# Reading side-chain swaps in a minibinder for a bacterial cytoplasmic protein

The target is a bacterial cytoplasmic protein, or possibly one domain of it: MDCIEAHKYSFANKTMLKHEKKCGCFYCCKIFSPNEIEDWCEDEPDWTAICPYCGIDSVIGESIGYPLTKESLEKMHKEWF

The starting binder has 88 residues: SPELVRQFRSEAAQLDALANELQALIKERGVRDENILEYLAGVIKLVAKMKELEGEPLSDAELEKYILQIASAKRTVKFYLKKIREAQ

Folding the sequences together gives this model.
């Protein structure tokens, strides 16, 4: 999975993130537990996570098939931002 | 495709309007929340990029990518607008 394909997992992801042990934000490039997520925005068909560190809707889970490393998140940041 | 080009331009214009609305509301209410301010900065960057791209021959794959990115941003701007309005 490349960083373009990974983007679809950054929205409508509340149910998916509930089953993750780790997630990462591709705006601020921090890796954290989904339990830290406090804000969710209403979306379709599910709610979308708001990063608790930077406030951007750019959170992806560990198991989507895109690496959760600082380097990989920085690559995704450059593609989308 | 001409349909995707029209959709891209329409969605970008809607996001621009929402970003301006959020910026005005932040200024009006004196919002100092760092997460909201950083989010707005990111949306302004996205809008600027979309305006640059409106004159470019984009592939359908590129258009679909940007339309998805804009759709996500529109939803989150609406979330922050609602959050600020309800914090009275």
């Amino acid at each position: 999975m490349d960083c373009i394909e990974a983007h679809k997992y950054s929205f409508a992801n509340k149910t998916m993130l509930k089953h993750e042990k780790k997630c990462g934000c591709f705006y601020c490039c921090k890796i954290f537990s989904p339990n830290e997520i406090e804000d969710w925005c209403e979306d379709e068909p599910d709610w979308t996570a708001i990063c608790p560190y930077c406030g951007i809707d750019s959170v992806i889970g560990e198991s989507i098939g895109y690496p959760l490393t600082k380097e990989s998140l920085e690559k995704m940041h450059k593609e989308w931002f | 495709s001409p349909e995707l080009v029209r959709q891209f331009r329409s969605e970008a214009a809607q996001l621009d309007a929402l970003a301006n609305e959020l910026q005005a509301l932040i200024k009006e209410r004196g919002v100092r929340d760092e997460n909201i301010l950083e989010y707005l900065a990111g949306v302004i960057k996205l809008v600027a990029k979309m305006k640059e791209l409106e004159g470019e021959p984009l592939s359908d794959a590129e258009l679909e990518k940007y339309i998805l990115q804009i759709a996500s941003a529109k939803r989150t701007v609406k979330f922050y607008l609602k959050k600020i309005r309800e914090a009275q």

The site consists mostly of loops. The binder's second helix lies against the target's C54, G55 and I56, while its third runs from the target's helical E79 and W80, past D57, to a patch containing D39, C41, D43 and I50.

All structures and binding effects here are model predictions, and experiments might disagree. Each variant is made from the baseline, the best design so far, and compared with it.

## L to P at position 68, R to V at position 75

What do proline and valine do in the third helix? Predicted binding is weaker, and the baseline stays. The binder's R75 forms a salt bridge with the target's D43, which valine cannot make. Its L68 only grazes the target, but proline tends to disrupt helices. The model cannot place this variant reliably, and either swap could be responsible.

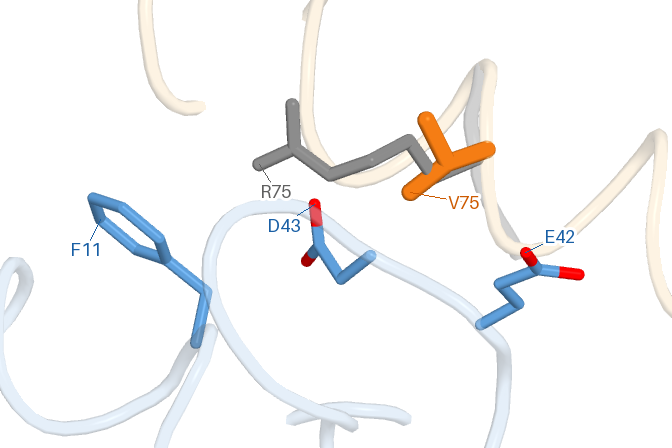
R to V at position 75, overlaid on the baseline pose, with the old side chain gray, the new one orange and target residues F11, E42 and D43 blue. In every panel, a dashed line is a polar contact in that particular model; the discussion ignores those that don't recur across predictions.

## A to L at position 12, N to L at position 35

How does the binder fare with two more leucines? Predicted affinity is about the same, so neither is kept. Position 12, in the first helix, makes no lasting contact either way. Position 35, in the second, shifts from the target's C54 and G55 to Y53 and C54. The binder's L46 and K49 also reach the target's F81, with no net benefit.

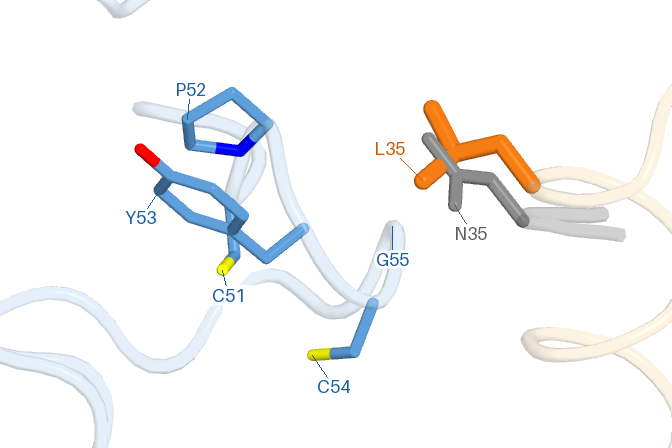
N to L at position 35, beside the target's Y53, C54 and G55.

## Y to L at position 39, K to Y at position 49, K to H at position 65

What follows when the second and third helices change together? Predicted affinity rises, and this variant becomes the baseline. The binder's L39 rests on the target's I56, as tyrosine did, and Y49 has no steady partner. H65 stays against the target's E79 and W80, trading lysine's salt bridge for a hydrogen bond to the E79 backbone.

The binder also shifts: its E38 gains a hydrogen bond to the target's Y27, and its L68 and R75 meet the target's W80 and F11, respectively. Its N35 leaves the target's G55. The broader contact may explain the gain, but no single swap can be credited.

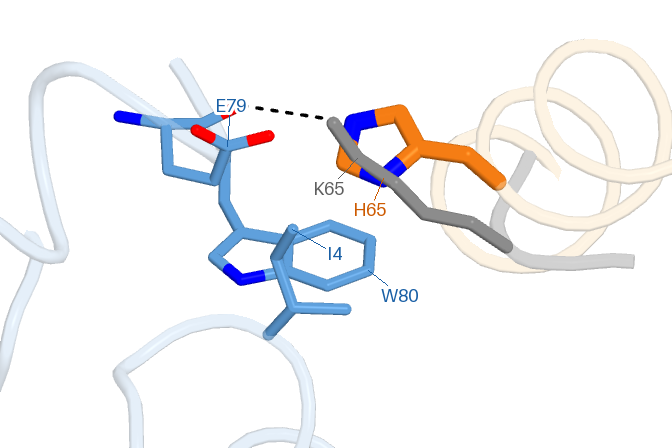
K to H at position 65, with the target's I4, E79 and W80.

## Q to L at position 69

Can leucine stand in for this third-helix glutamine? The variant is far less likely to bind, by the model, and is dropped. The binder's Q69 lies against the target's W80 and hydrogen-bonds to its backbone. Leucine has similar bulk but no amide, and no dependable pose emerges, which suggests that the hydrogen bond helps anchor the binder.

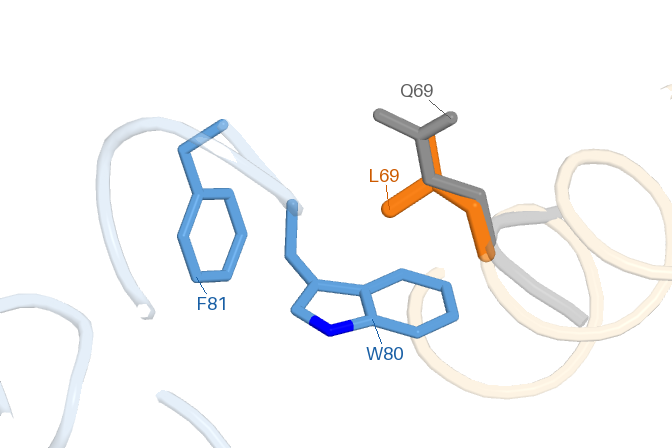
Q to L at position 69, near the target's W80 and F81.

## V to A at position 5, Y to K at position 49

What comes of trimming a first-helix side chain and restoring a lysine? The pair is predicted to strengthen binding, and both swaps carry forward. Neither position holds a steady contact with the target before or after, so the contacts do not explain the gain.

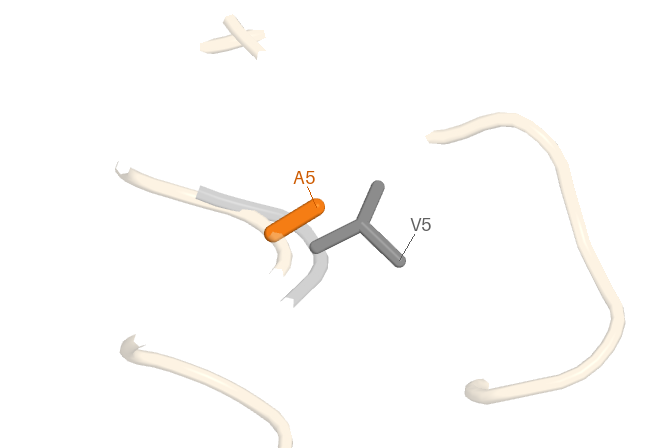
V to A at position 5, with no target residue near enough to draw.

## H to F at position 65, L to D at position 68, S to L at position 72

How does the third helix take swaps on successive turns? Predicted affinity falls sharply, and the baseline stands. The binder's H65 and L68 sit against the target's W80, and its S72 hydrogen-bonds to the target's D57. Aspartate would put a charge beside the tryptophan ring, and leucine lacks serine's hydroxyl. Both are plausible costs, though the variant's placement is too uncertain to tell.

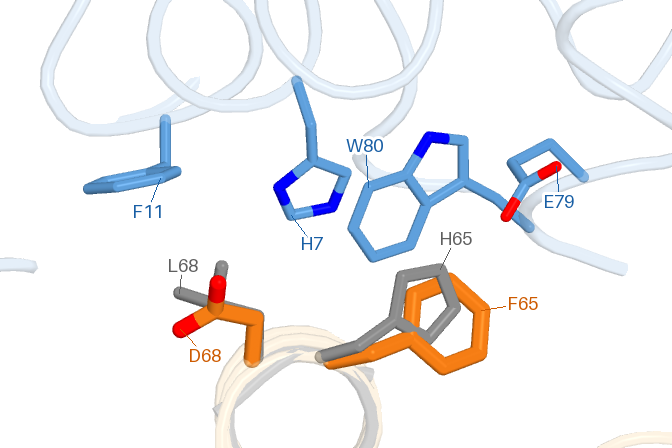
H to F at position 65 and L to D at position 68, overlaid on the baseline pose near the target's H7, F11, E79 and W80.

## N to V at position 35, H to Y at position 65, Q to I at position 69

What if two amides become branched hydrocarbons and a ring grows? This is expected to be a much weaker binder and is set aside. In the baseline, N35 hydrogen-bonds to the target's backbone at Y53 and C54, and Q69 does so at W80. Valine and isoleucine side chains can do neither. The model finds no clear pose, echoing leucine at position 69, although all three swaps may contribute.

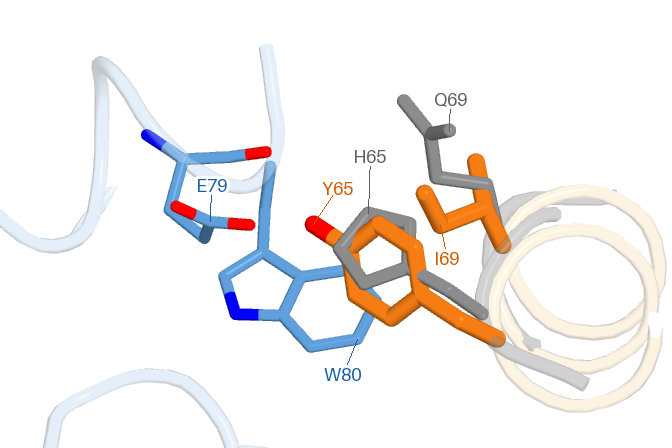
H to Y at position 65 and Q to I at position 69, laid onto the baseline pose beside the target's E79 and W80.

## N to E at position 35, E to F at position 38, L to M at position 68

Do glutamate, phenylalanine and methionine suit these places? Predicted binding is far weaker, and none is kept. Phenylalanine cannot reproduce the hydrogen bond from the binder's E38 to the target's Y27, and charged glutamate lacks the hydrogen-bond donor of N35. Methionine changes the shape offered to the target's W80. Without a trustworthy pose, these remain candidate explanations.

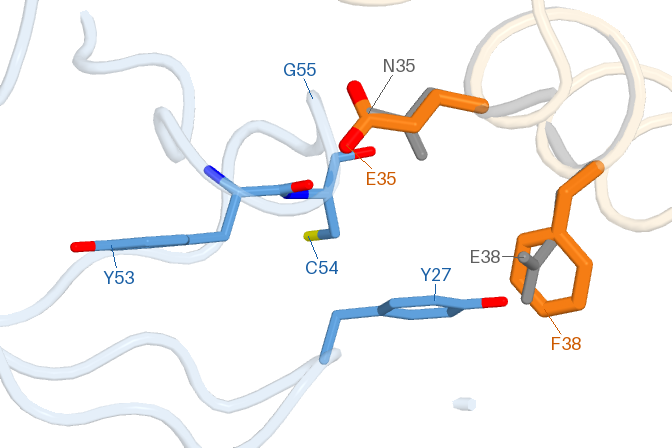
N to E at position 35 and E to F at position 38, overlaid on the baseline pose with the target's Y27, Y53, C54 and G55.

## S to Y at position 72

Is one hydroxyl-bearing side chain as good as another? Predicted affinity drops steeply, so serine stays. The binder's S72 hydrogen-bonds to the target's D57 from close to the helix backbone. Tyrosine carries its hydroxyl much farther out, on a bulky ring, and the model no longer settles on a pose. Space here is probably tight.

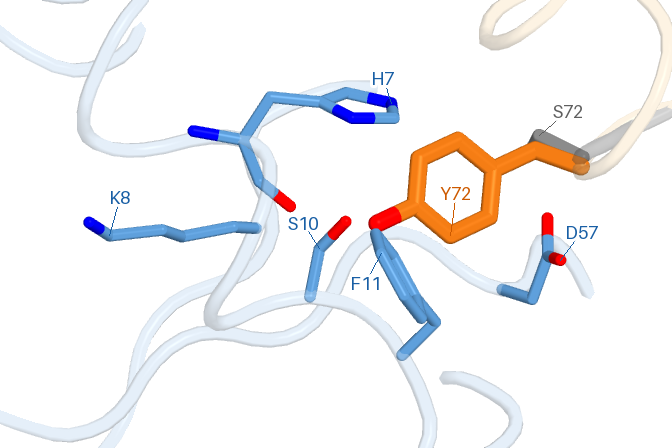
S to Y at position 72, laid onto the baseline pose among the target's H7, F11 and D57.

## N to L at position 35, Y to M at position 80

What happens when leucine at 35 is paired with methionine at 80? By the model, the variant is much less likely to bind, and it is discarded. The binder's Y80 touches the target's G55 and hydrogen-bonds to its backbone, while N35 bonds to the same loop. The swaps remove both polar groups, and no reliable pose remains. Leucine at 35 was tolerated earlier, which casts suspicion on methionine, but that was in a different baseline.

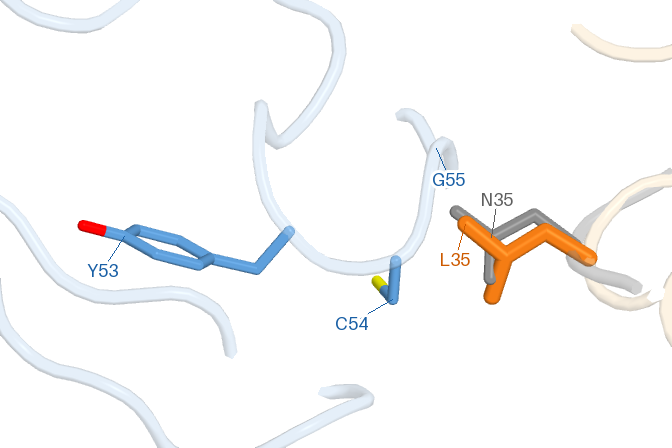
N to L at position 35, overlaid on the baseline pose by the target's Y53, C54 and G55.

## Y to H at position 80

How does histidine compare with tyrosine late in the third helix? Predicted binding is far stronger, giving a new baseline. The binder's H80 keeps the hydrogen bond to the target's G55 backbone, though it no longer presses against that residue. Meanwhile, the binder's T76 gains contact with the target's I56 and a hydrogen bond to the D57 backbone. The smaller ring may let the helix sit more snugly.

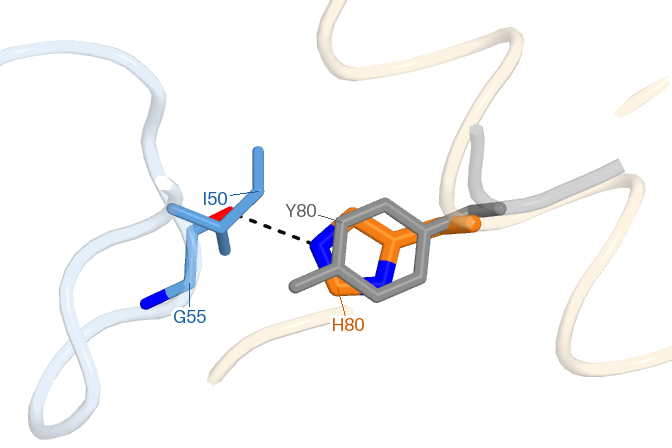
Y to H at position 80, with the target's I50 and G55.

## T to K at position 76

Does a positive charge belong at this point in the third helix? The swap is predicted to weaken binding greatly and is not kept. The binder's T76 touches the target's I56 and hydrogen-bonds to both the backbone and side chain of D57. Lysine could complement that aspartate's charge, yet it yields no convincing pose. It is probably too long for threonine's close fit.

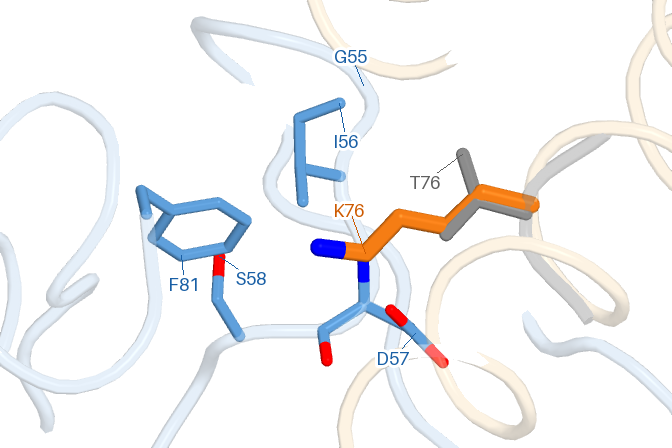
T to K at position 76, laid onto the baseline pose near the target's I56, D57 and F81.

## N to I at position 35

What does isoleucine alone do here? Predicted affinity falls, and asparagine stays. The binder's I35 still touches the target's C54 but loses the hydrogen bond to the Y53 backbone. That loss is the likely cost. The starting design lacked this bond, which may be why it tolerated leucine.

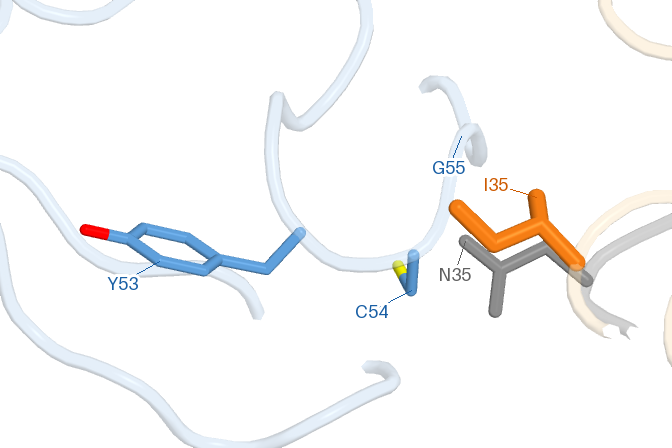
N to I at position 35, beside the target's Y53, C54 and G55.

## N to P at position 35, T to Q at position 76, F to Y at position 79

How do proline, a longer polar side chain and an added hydroxyl combine? The result is expected to be a far weaker binder, leaving the baseline unchanged. Proline removes the amide of the binder's N35, and glutamine may overreach the target's D57. The binder's F79 lies on the target's D39, C41 and I50, where a hydroxyl may fit poorly. The pose is unresolved, and the effects cannot be separated.

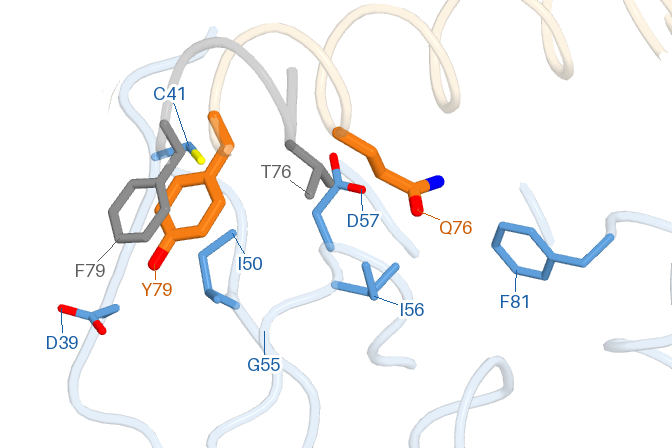
T to Q at position 76 and F to Y at position 79, with the target's D39, C41, I50, I56 and D57.

## T to Q at position 76, F to W at position 79, H to M at position 80

And if that glutamine comes with tryptophan and methionine? Predicted binding is again much weaker, so the variant is dropped. The binder gives up T76's fit against the target's I56 and D57, along with the histidine that bonds to the target's G55. Tryptophan may also crowd the target's C41 and I50. The model offers no firm placement, and no swap can be singled out.

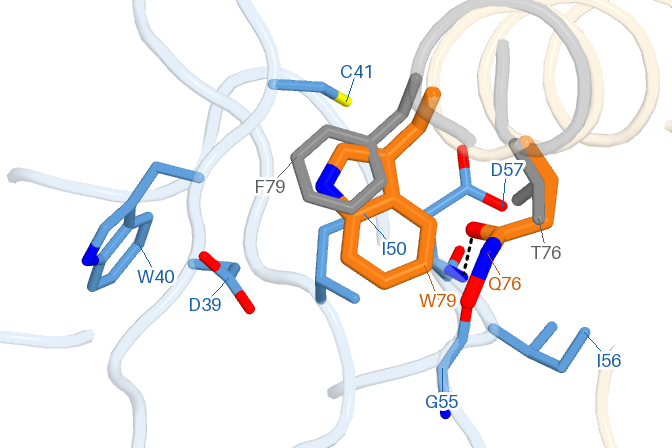
F to W at position 79 and T to Q at position 76, near the target's D39, C41, I50 and D57.

## N to F at position 35

What does an aromatic ring bring to this second-helix position? Predicted affinity falls a long way, and the baseline holds. The binder's F35 spreads over the target's C54, G55 and I56, but the hydrogen bond to the target's Y53 disappears, and the binder's E38 stops resting against the target's Y27. The ring may disturb its neighbor's fit, so touching more residues need not help.

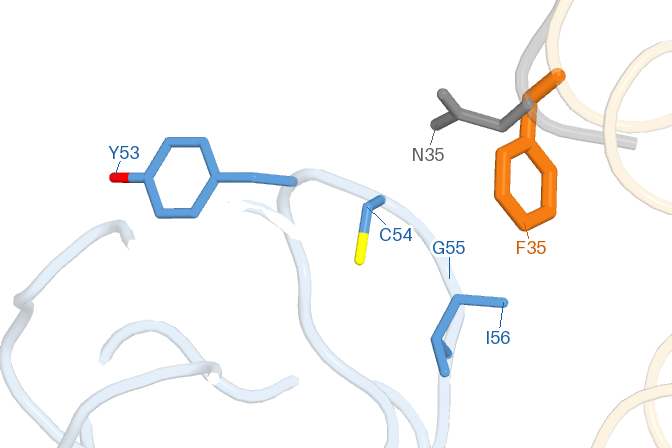
N to F at position 35, with the target's Y53, C54, G55 and I56.

## The final design and what the target wants

The best design overall is the one that introduces H80: SPELARQFRSEAAQLDALANELQALIKERGVRDENILELLAGVIKLVAKMKELEGEPLSDAELEHYILQIASAKRTVKFHLKKIREAQ

It carries V to A at position 5, Y to L at position 39, K to H at position 65 and Y to H at position 80. Its predicted binding is far stronger than that of the start, and the model is confident in its interface.

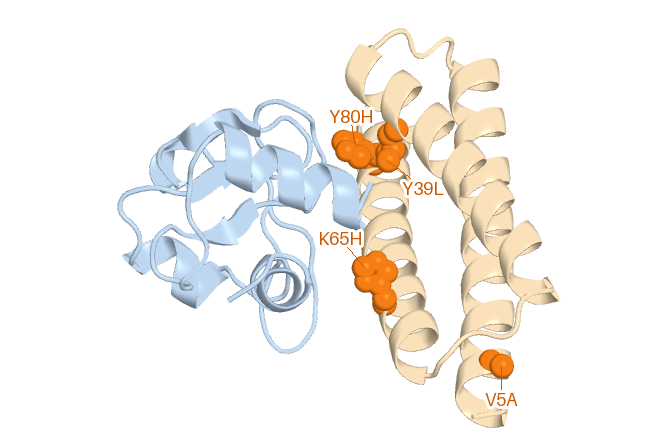
The final complex, with the target pale blue, the binder pale orange and side chains that differ from the start as orange spheres.

The predictions favor a third helix with closely fitted polar side chains: an amide at 69 for the target's W80 backbone, small hydroxyl-bearing residues at 72 and 76 for its D57, and histidine at 80 for its G55 backbone. On the second helix, they favor asparagine at 35 for the target's Y53 backbone. Single swaps support each of these choices.

Other preferences are less certain, since they rest on combined swaps or contacts alone. The binder's H65 and L68 cover the target's W80, its L39 meets the target's I56, and its F79 lies over the target's C41 and I50. The binder's E38 hydrogen-bonds to the target's Y27, while its positively charged R75 and K83 pair with the target's aspartates, R75 with D43 and D57, and K83 with D39.

The predictions argue against replacing hydrogen-bonding side chains with hydrophobic ones, putting long or bulky residues at 72 or 76 and, more tentatively, introducing proline into the contacting helices.